Side-chain swaps in a minibinder against FtsY

The target was the signal recognition particle-docking protein FtsY from the Asgard group.

Target sequence: MLVFDQLRKNVSKALKKITVTDFSQKSISKVTNELNDILIKNEVAVNTAEAICDNLTTRLSQKEHTRFTNTRNIVLSSLKEVMLEILTPEKPLDILEEIGRAKEKKTPYVIAFFGVNGVGKTLSIAKLGKLFADNNISSVFAAGDTFRAGSIQQLQKHGDRLNIRVIAQTYGSDAAAVAYDAINHALAKKIDVVLIDTAGRMETSSNLMSELQKICSVTEPDLKVFVGDALTGNALISQVTLFNSKIGIDCSILNKIDADVKGGAALSVTHISRKPILYLGVGQEYKDLEPFIPEKIVENIIPTN

Starting binder sequence: MPDYTEEERAERRKALRKRMAAVYEEFAGIAEDDLGDGPRDPDNDARQEELFAEYNRLLAEVLALMQ

Predicted starting complex, target first:
């Protein structure tokens, strides 16, 4: 199954209904208003949908009509270009290259993971641990979700299966201290990467963000990863906005993409954060992690004829 | 639910989308304002929850006008 298949179906169906006779301002406005509604219906963030439609308006307004070919093909190709811009961050990120540079400097590369409970954050950490091991990159996990014994146990089980050490303390311990201990362990043992799991829920949202800010202040991560669940729809929009604004994220991993998701909120993440989506979680096995490639995703949503 | 023409439904959906954008911008703006201070502000948490609930309510209105 192609990722974002539901969004592909819905956008294609809607674009077939839209009649484009010319590129007058009235005709462009009709197309973009209908497109905006379809993007919103498929859970694209409202400001992302506006950005897509505004950029499309600009591109179609610049088209000459005297060499007229199929106007629908011009609209589709222009939308493809707009979607690619939305999904392509200004700065690409090659995580394996960054780890390699840290290894040359003999410093552990520190990655902190953020996300609410139930998005698959702990499994994403394990999948990356497996990916790094397959590339001869050593890692250690930090059990920084210290108020959930089940989370510590889950991370420990992944560590046992992967032969990756988990640094943990007792229930209720200071999460920043656990994360700092993991960094010291990596320094002492010359481990390449530290993967820090964190709390996804506390009594209040403010308490959660204060704890996560403390972890970031103490550990100064090289990479702050937001983990989201594509099945949650518009809740993903609020989550990525809050984590980015209060913590700052460097990239995202989006899970449950193998489900029949509308996909619009997941696609909005790059626009909202202005940072790359690194990986898509496409299943429950450690191998079920696919790189996010904007050109491939756009081709899947809006295929070339 | 009033009996609107398709033109009236399209105009109302456009107006609702503009309201959604304004609500989202206020939501995001509160998050940015918190970055400068170390202490949390519980009033901001409650306001942000209200704003995103309003965002979702407005979305439901857009969807109702699409049938």
């Amino acid at each position: 199954m192609l990722v974002f298949d539901q969004l592909r179906k819905n956008v294609s169906k809607a674009l077939k209904k839209i009649t484009v006779t010319d590129f007058s301002q009235k005709s462009i406005s009709k197309v973009t208003n209908e497109l905006n509604d379809i993007l919103i219906k498929n859970e694209v963030a409202v400001n992302t949908a506006e950005a897509i439609c505004d950029n499309l308006t600009t591109r179609l307004s610049q088209k000459e009509h005297t060499r007229f070919t199929n106007t629908r093909n011009i609209v589709l190709s222009s939308l493809k270009e707009v979607m690619l811009e939305i999904l392509t961050p200004e700065k690409p990120l090659d995580i394996l290259e960054e780890i390699g540079r840290a290894k040359e400097k003999k410093t552990p590369y520190v990655i902190a993971f953020f996300g609410v409970n139930g998005v698959g954050k702990t499994l994403s950490i394990a999948k990356l641990g497996k990916l790094f091991a397959d590339n001869n990159i050593s890692s250690v996990f930090a059990a920084g979700d210290t108020f959930r014994a089940g989370s510590i146990q889950q991370l420990q089980k992944h560590g046992d299966r992967l032969n990756i050490r988990v640094i943990a303390q007792t229930y209720g311990s200071d999460a920043a201290a656990v994360a700092y201990d993991a960094i010291n362990h990596a320094l002492a043992k010359k481990i390449d990467v530290v993967l820090i799991d964190t709390a996804g829920r506390m009594e209040t949202s403010s308490n959660l963000m204060s704890e996560l800010q403390k972890i970031c202040s103490v550990t100064e991560p090289d990479l702050k990863v937001f983990v989201g669940d594509a099945l949650t729809g518009n809740a993903l929009i609020s989550q990525v906005t809050l984590f980015n604004s209060k913590i700052g994220i460097d990239c995202s991993i989006l899970n449950k993409i193998d489900a029949d998701v509308k996909g619009g909120a997941a696609l909005s993440v790059t626009h909202i954060s202005r940072k790359p989506i690194l990986y898509l979680g496409v299943g429950q096995e450690y191998k079920d992690l696919e790189p996010f490639i904007p050109e491939k995703i756009v081709e899947n949503i809006i295929p070339t004829n | 639910m009033p009996d609107y023409t398709e033109e009236e439904r399209a105009e109302r959906r456009k107006a609702l989308r503009k309201r959604m954008a304004a609500v989202y911008e206020e939501f995001a703006g509160i998050a940015e304002d918190d970055l400068g201070d170390g202490p949390r502000d519980p009033d901001n948490d409650a306001r942000q929850e209200e704003l995103f609930a309003e965002y979702n309510r407005l979305l439901a209105e857009v969807l109702a006008l699409m049938q």

All structures and effects on binding were computed rather than measured.

The first mutant changed the binder's arginine 17 to glutamate, tyrosine 24 to arginine, glutamine 48 to glutamate and methionine 66 to leucine. It was predicted to be a far worse binder, so the starting design remained the parent, the best design so far. In the parent, Arg17 formed a salt bridge with target Asp37, and Tyr24 hydrogen-bonded to target Thr241. The mutant could not be placed reliably. Glutamate facing Asp37 would invite repulsion, although no swap was isolated here.

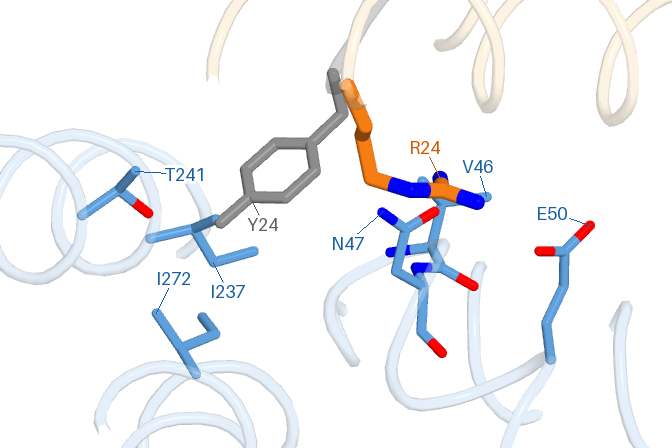
Tyrosine 24 to arginine is overlaid on the parent's pose near target Asn47, Ile237 and Thr241, with the old side chain gray, the new one orange and target residues blue. Dashes in these pictures mark polar contacts in a single prediction; the text goes by what most predictions agree on, which may be fewer bonds.

Predicted affinity after changing phenylalanine 27 to leucine, alanine 28 to isoleucine, leucine 63 to aspartate and methionine 66 to tryptophan stood far below that of the parent, which was retained. Phe27 had rested against target Ser238, Thr241 and Leu242, while Leu63 and Met66 met target Lys41. The swaps thus altered two separate patches, and the new binding geometry was too uncertain to show which mattered.

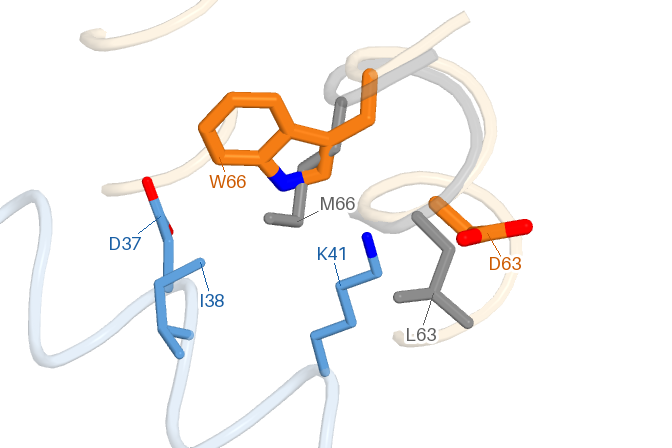
Methionine 66 to tryptophan and leucine 63 to aspartate are overlaid on the parent's pose near target Asp37, Ile38 and Lys41.

The next mutant carried valine 23 to alanine and aspartate 33 to isoleucine; predicted binding was enhanced, and it became the parent. Neither position held a lasting contact with the target before or after. Binder Tyr24 gained packing against target Ile237, which suggested an indirect effect, but the contacts did not reveal how either swap helped.

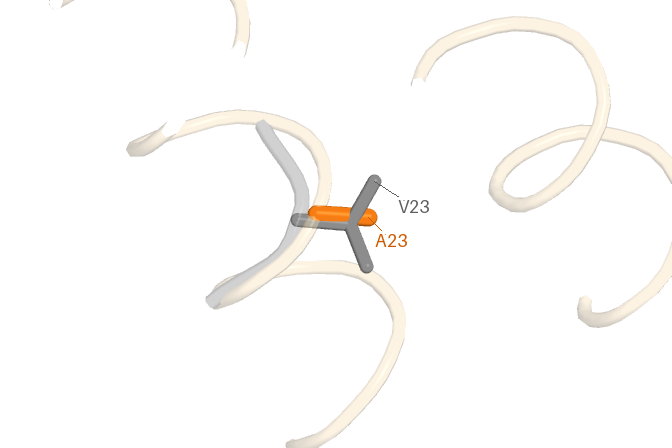
Valine 23 to alanine is shown, with no target residue nearby.

Changing methionine 20 to glutamine, phenylalanine 27 to methionine, isoleucine 30 to leucine and aspartate 34 to glutamate gave a much poorer predicted binder, which was dropped. No dependable complex emerged. Met20 had lain against target Ile40 and Val46, hydrocarbon side chains that offer a polar amide no hydrogen-bond partner. That mismatch and the loss of the Phe27 ring were both plausible causes.

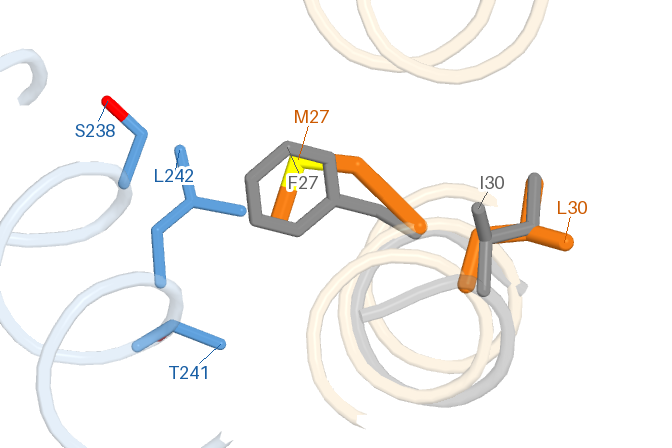
Phenylalanine 27 to methionine and isoleucine 30 to leucine are overlaid on the parent's pose near target Ser238, Thr241 and Leu242.

After swaps of alanine 21 to leucine, tyrosine 24 to glutamate, aspartate 45 to alanine and leucine 63 to arginine, computed affinity fell far below the parent's, and none was kept. The binder shifted. Glu24 hydrogen-bonded to the backbone of target Val46 and Asn47, abandoning the tyrosine's contacts with Ile237 and Thr241, and Leu21 reached target Asn47 as well as Val46. Ala45 lost the hydrogen bond to target Ser206. Arg63 bonded to the backbone of target Lys41 but brought its positive charge close to target Lys262. Binder Phe27 and Phe52 also lost some packing, and the new contacts apparently did not compensate.

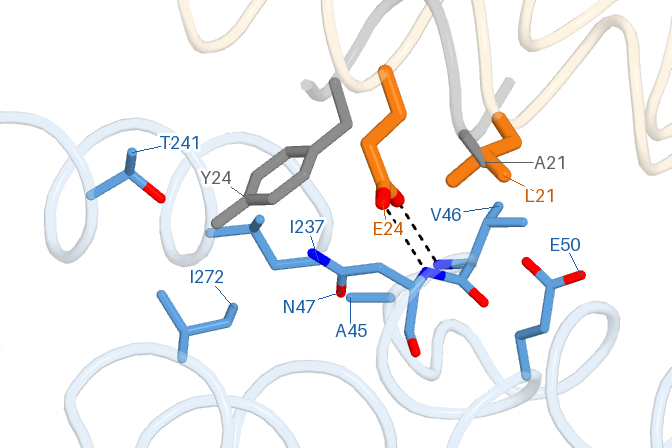
Tyrosine 24 to glutamate and alanine 21 to leucine appear near target Ala45, Val46, Asn47 and Thr241.

Another mutant combined methionine 20 to isoleucine, glutamate 25 to histidine, glutamine 48 to aspartate and asparagine 56 to glutamine; modelled binding was greatly diminished, and the parent stayed. Of these residues, only Met20 had made substantial contact. Shorter, branched isoleucine may have fitted target Ile40 and Val46 less well than flexible methionine, but the mutant's placement was too doubtful to confirm this.

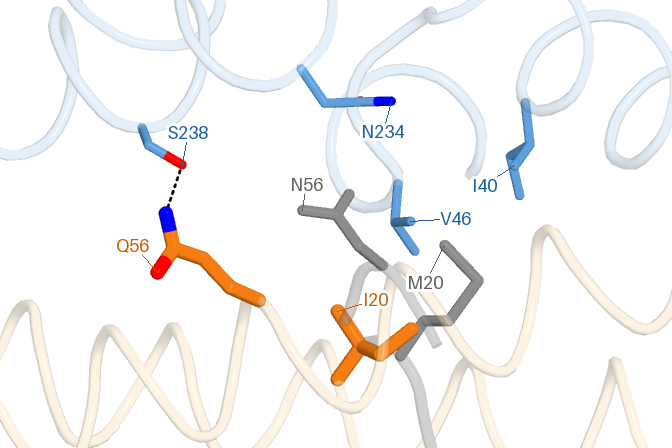
Methionine 20 to isoleucine and asparagine 56 to glutamine appear with target Ile40, Val46, Asn234 and Ser238.

Swapping phenylalanine 27 to tyrosine and leucine 35 to tyrosine was predicted to give a worse binder, and the pair was set aside. Tyr27 added a hydrogen bond to the backbone of target Ser238 but lost Leu242. Tyr35 only grazed target Ser245 and Lys246, where leucine had packed. Elsewhere, binder Val62 gained target Ile40 while binder Ala21 left target Val46. The lost packing seemed to outweigh the gains.

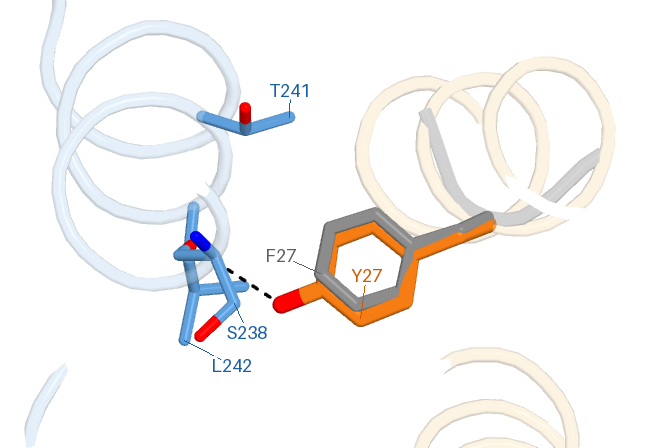
Phenylalanine 27 to tyrosine appears beside target Ser238, Thr241 and Leu242.

Expected affinity after changing arginine 9 to lysine stood about level with that of the parent, which was retained. The swap conserved the positive charge, and neither side chain consistently reached the target.

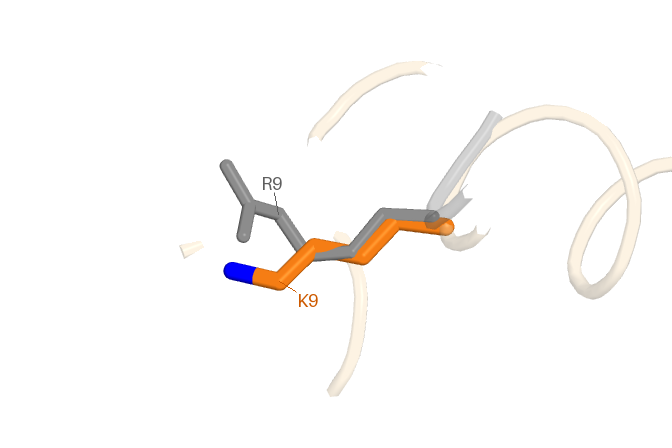
Arginine 9 to lysine is shown, with no target residue nearby.

The following mutant carried aspartate 45 to arginine and tyrosine 55 to valine; predicted binding was sharply diminished, and it was discarded. Asp45 had hydrogen-bonded to target Ser206, whereas arginine merely brushed Ser205. Tyr55 had both packed against target Val46 and bonded to its backbone, and valine, short and without a hydroxyl, did neither. Either loss could have dominated, despite a new hydrogen bond from binder Arg40 to target Gln213.

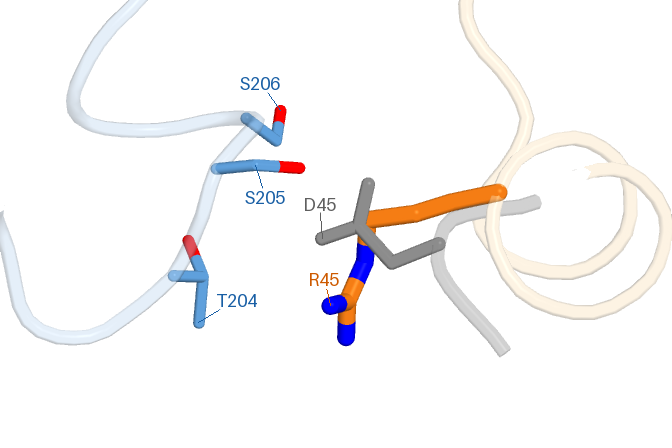
Aspartate 45 to arginine appears beside target Thr204, Ser205 and Ser206.

Changing phenylalanine 27 to aspartate, glutamate 32 to aspartate, leucine 35 to arginine and aspartate 45 to asparagine produced a far weaker predicted binder, which was not kept. No credible docked arrangement was found. Charges had replaced the nonpolar Phe27 and Leu35, which lay along the target helix from Ser238 to Lys246. The cost of stripping water from those charges may have contributed.

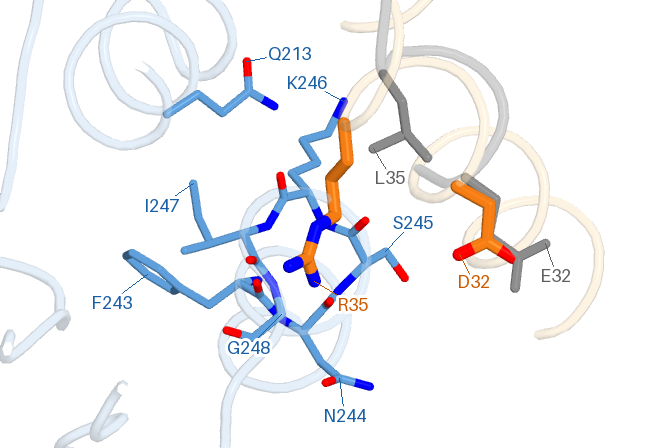
Leucine 35 to arginine and glutamate 32 to aspartate are overlaid on the parent's pose near target Gln213, Ser245 and Lys246.

With tyrosine 24 to arginine alone, computed affinity stood far below the parent's, and tyrosine was retained. Its ring had contacted target Asn47, Ile237 and Thr241, with a hydrogen bond to the threonine. Arginine left the binder without a well-defined position, perhaps because a long, charged chain suited this partly nonpolar site poorly. This swap could by itself have accounted for the first mutant's result.

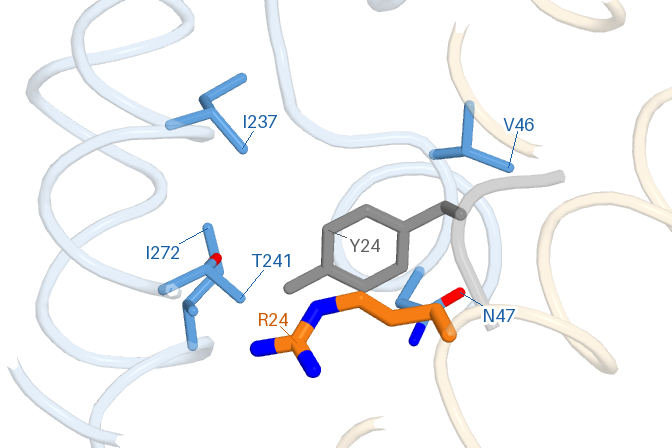
Tyrosine 24 to arginine appears among target Val46, Asn47, Ile237 and Thr241.

In the mutant with aspartate 34 to proline, predicted binding was enhanced, making it the new parent. A salt bridge to target Lys246 was lost, and proline made only glancing contact there. However, binder Ala31 and Ile33 gained backbone hydrogen bonds to that lysine, and binder Leu35 reached target Met209, while binder Ala21 lost target Val46. Proline restricts backbone rotation and may have held the loop in a shape worth more than the salt bridge.

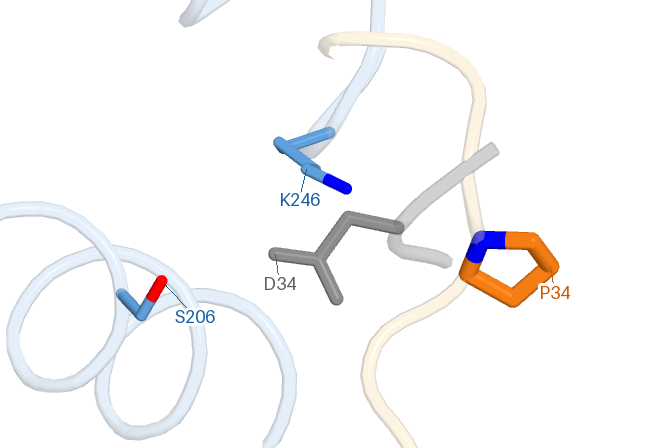
Aspartate 34 to proline appears with target Ser206 and Lys246.

Together, arginine 9 to lysine, glutamate 25 to asparagine, proline 42 to glutamate and aspartate 43 to glutamate gave a better predicted binder, and all four were carried forward. Asn25, whose amide can both donate and accept, hydrogen-bonded to target Asn47, which glutamate had scarcely reached. The other three positions stayed out of lasting contact, and binder Asn56 lost a hydrogen bond to target Asn234. Asn25 offered the most visible explanation but was not tested alone.

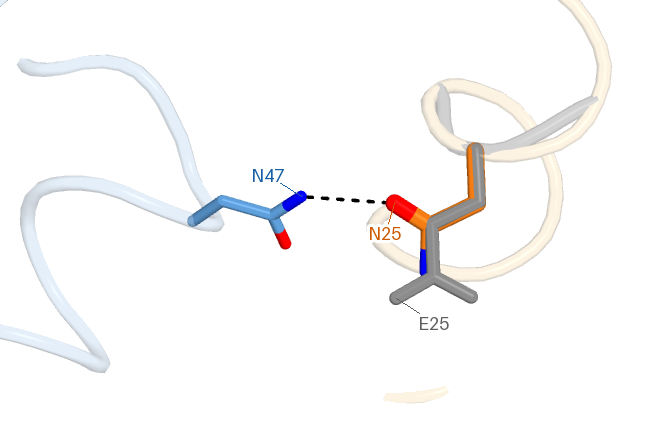
Glutamate 25 to asparagine appears beside target Asn47.

Modelled affinity after changing alanine 31 to tyrosine and aspartate 41 to tyrosine stood below that of the parent, so neither was adopted. Position 31 kept its backbone hydrogen bond to target Lys246, and position 41 still lay against target Ser206, so the rings found no new partners. Binder Asn56 regained its bond to target Asn234, but binder Asp45 lost its bond to the backbone of target Ser206, a possible source of the decline.

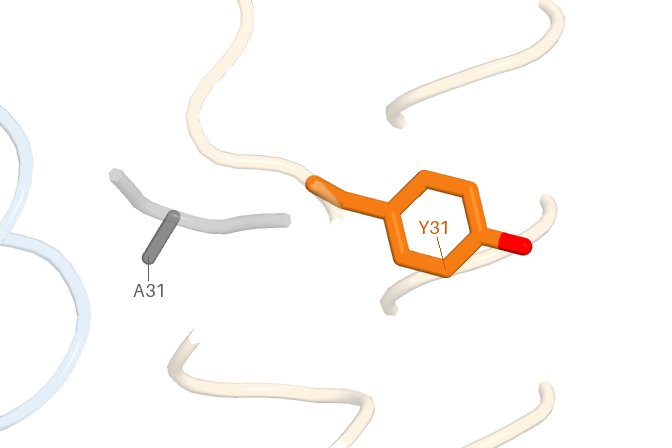
Alanine 31 to tyrosine is shown with the parent overlaid on the mutant's pose and no target residue nearby.

Another mutant carried tyrosine 24 to serine; predicted binding was roughly preserved, and the parent stayed. Serine gave up the contacts with target Ile237 and Thr241 and only skimmed Val46 and Asn47. Neighboring packing rearranged and may have compensated: binder Ala31 replaced Phe27 against target Leu242, binder Phe52 traded target Ile237 for Ala235, and binder Tyr55 gained target Asn234. Although the parents differed, this suggested that arginine had done harm more through its charge or length than through removal of the ring.

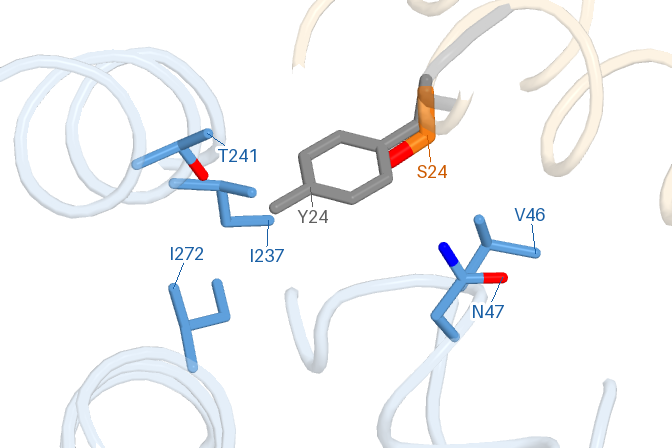
Tyrosine 24 to serine appears among target Val46, Asn47, Ile237 and Thr241.

Swapping methionine 20 to histidine, phenylalanine 27 to serine, aspartate 41 to glutamate and methionine 66 to lysine was predicted to yield a far worse binder, and none was kept. Three nonpolar contact residues became polar, including Met66, which had covered target Asp37, Ile38 and Lys41. Lost hydrophobic packing was a likely cause, though there was no trustworthy structure to show it.

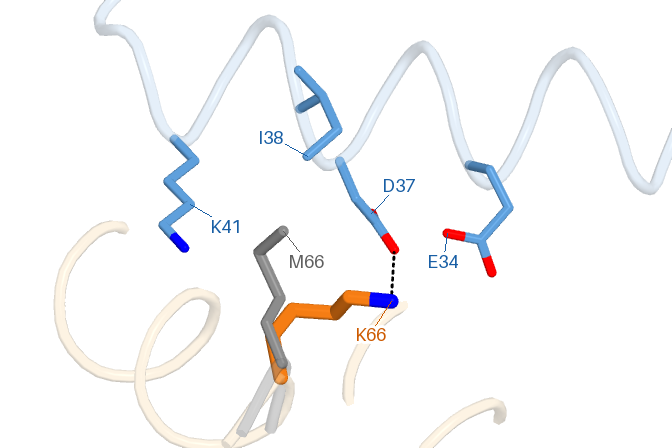
Methionine 66 to lysine appears near target Glu34, Asp37, Ile38 and Lys41.

The best design overall carried Lys9, Ala23, Asn25, Ile33, Pro34, Glu42 and Glu43. It was predicted to bind far better than the starting design, with a confidently modelled interface.

Final binder sequence: MPDYTEEEKAERRKALRKRMAAAYNEFAGIAEIPLGDGPRDEENDARQEELFAEYNRLLAEVLALMQ

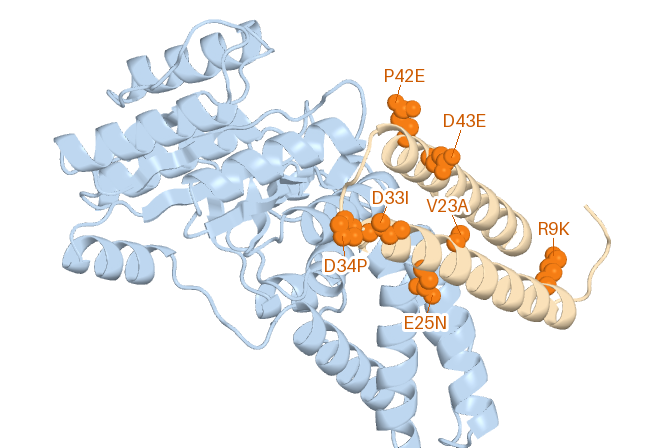
The whole final complex shows the target in pale blue and the binder in pale orange, with side chains that differ from the start as orange spheres.

The predictions favored nonpolar packing edged by hydrogen bonds. Against the target stretch from Asn33 to Asn47, the best binder paired Arg13 and Arg17 with target Asp37, laid Met20, Leu59, Val62, Leu63 and Met66 over target Ile38, Ile40, Lys41 and Val46, and formed hydrogen bonds through Tyr55 and Asn25. The binder's aromatic Phe27 and Phe52 covered the target helix from Asn234 to Leu242, while its Leu35 and Asp45 supplied packing and hydrogen bonds, respectively, around target Ser206. Support for these positions came from modelled contacts and combined swaps, so their individual weights remained uncertain.

Single swaps gave clearer preferences: proline over aspartate at binder position 34, with the neighboring backbone engaging target Lys246, and tyrosine or serine over arginine at position 24. The predictions disfavored combinations that reversed the charge of Arg17, replaced Met20 or Phe27, put charges at positions 35, 63 or 66, or removed the hydrogen bonds of Asp45 and Tyr55.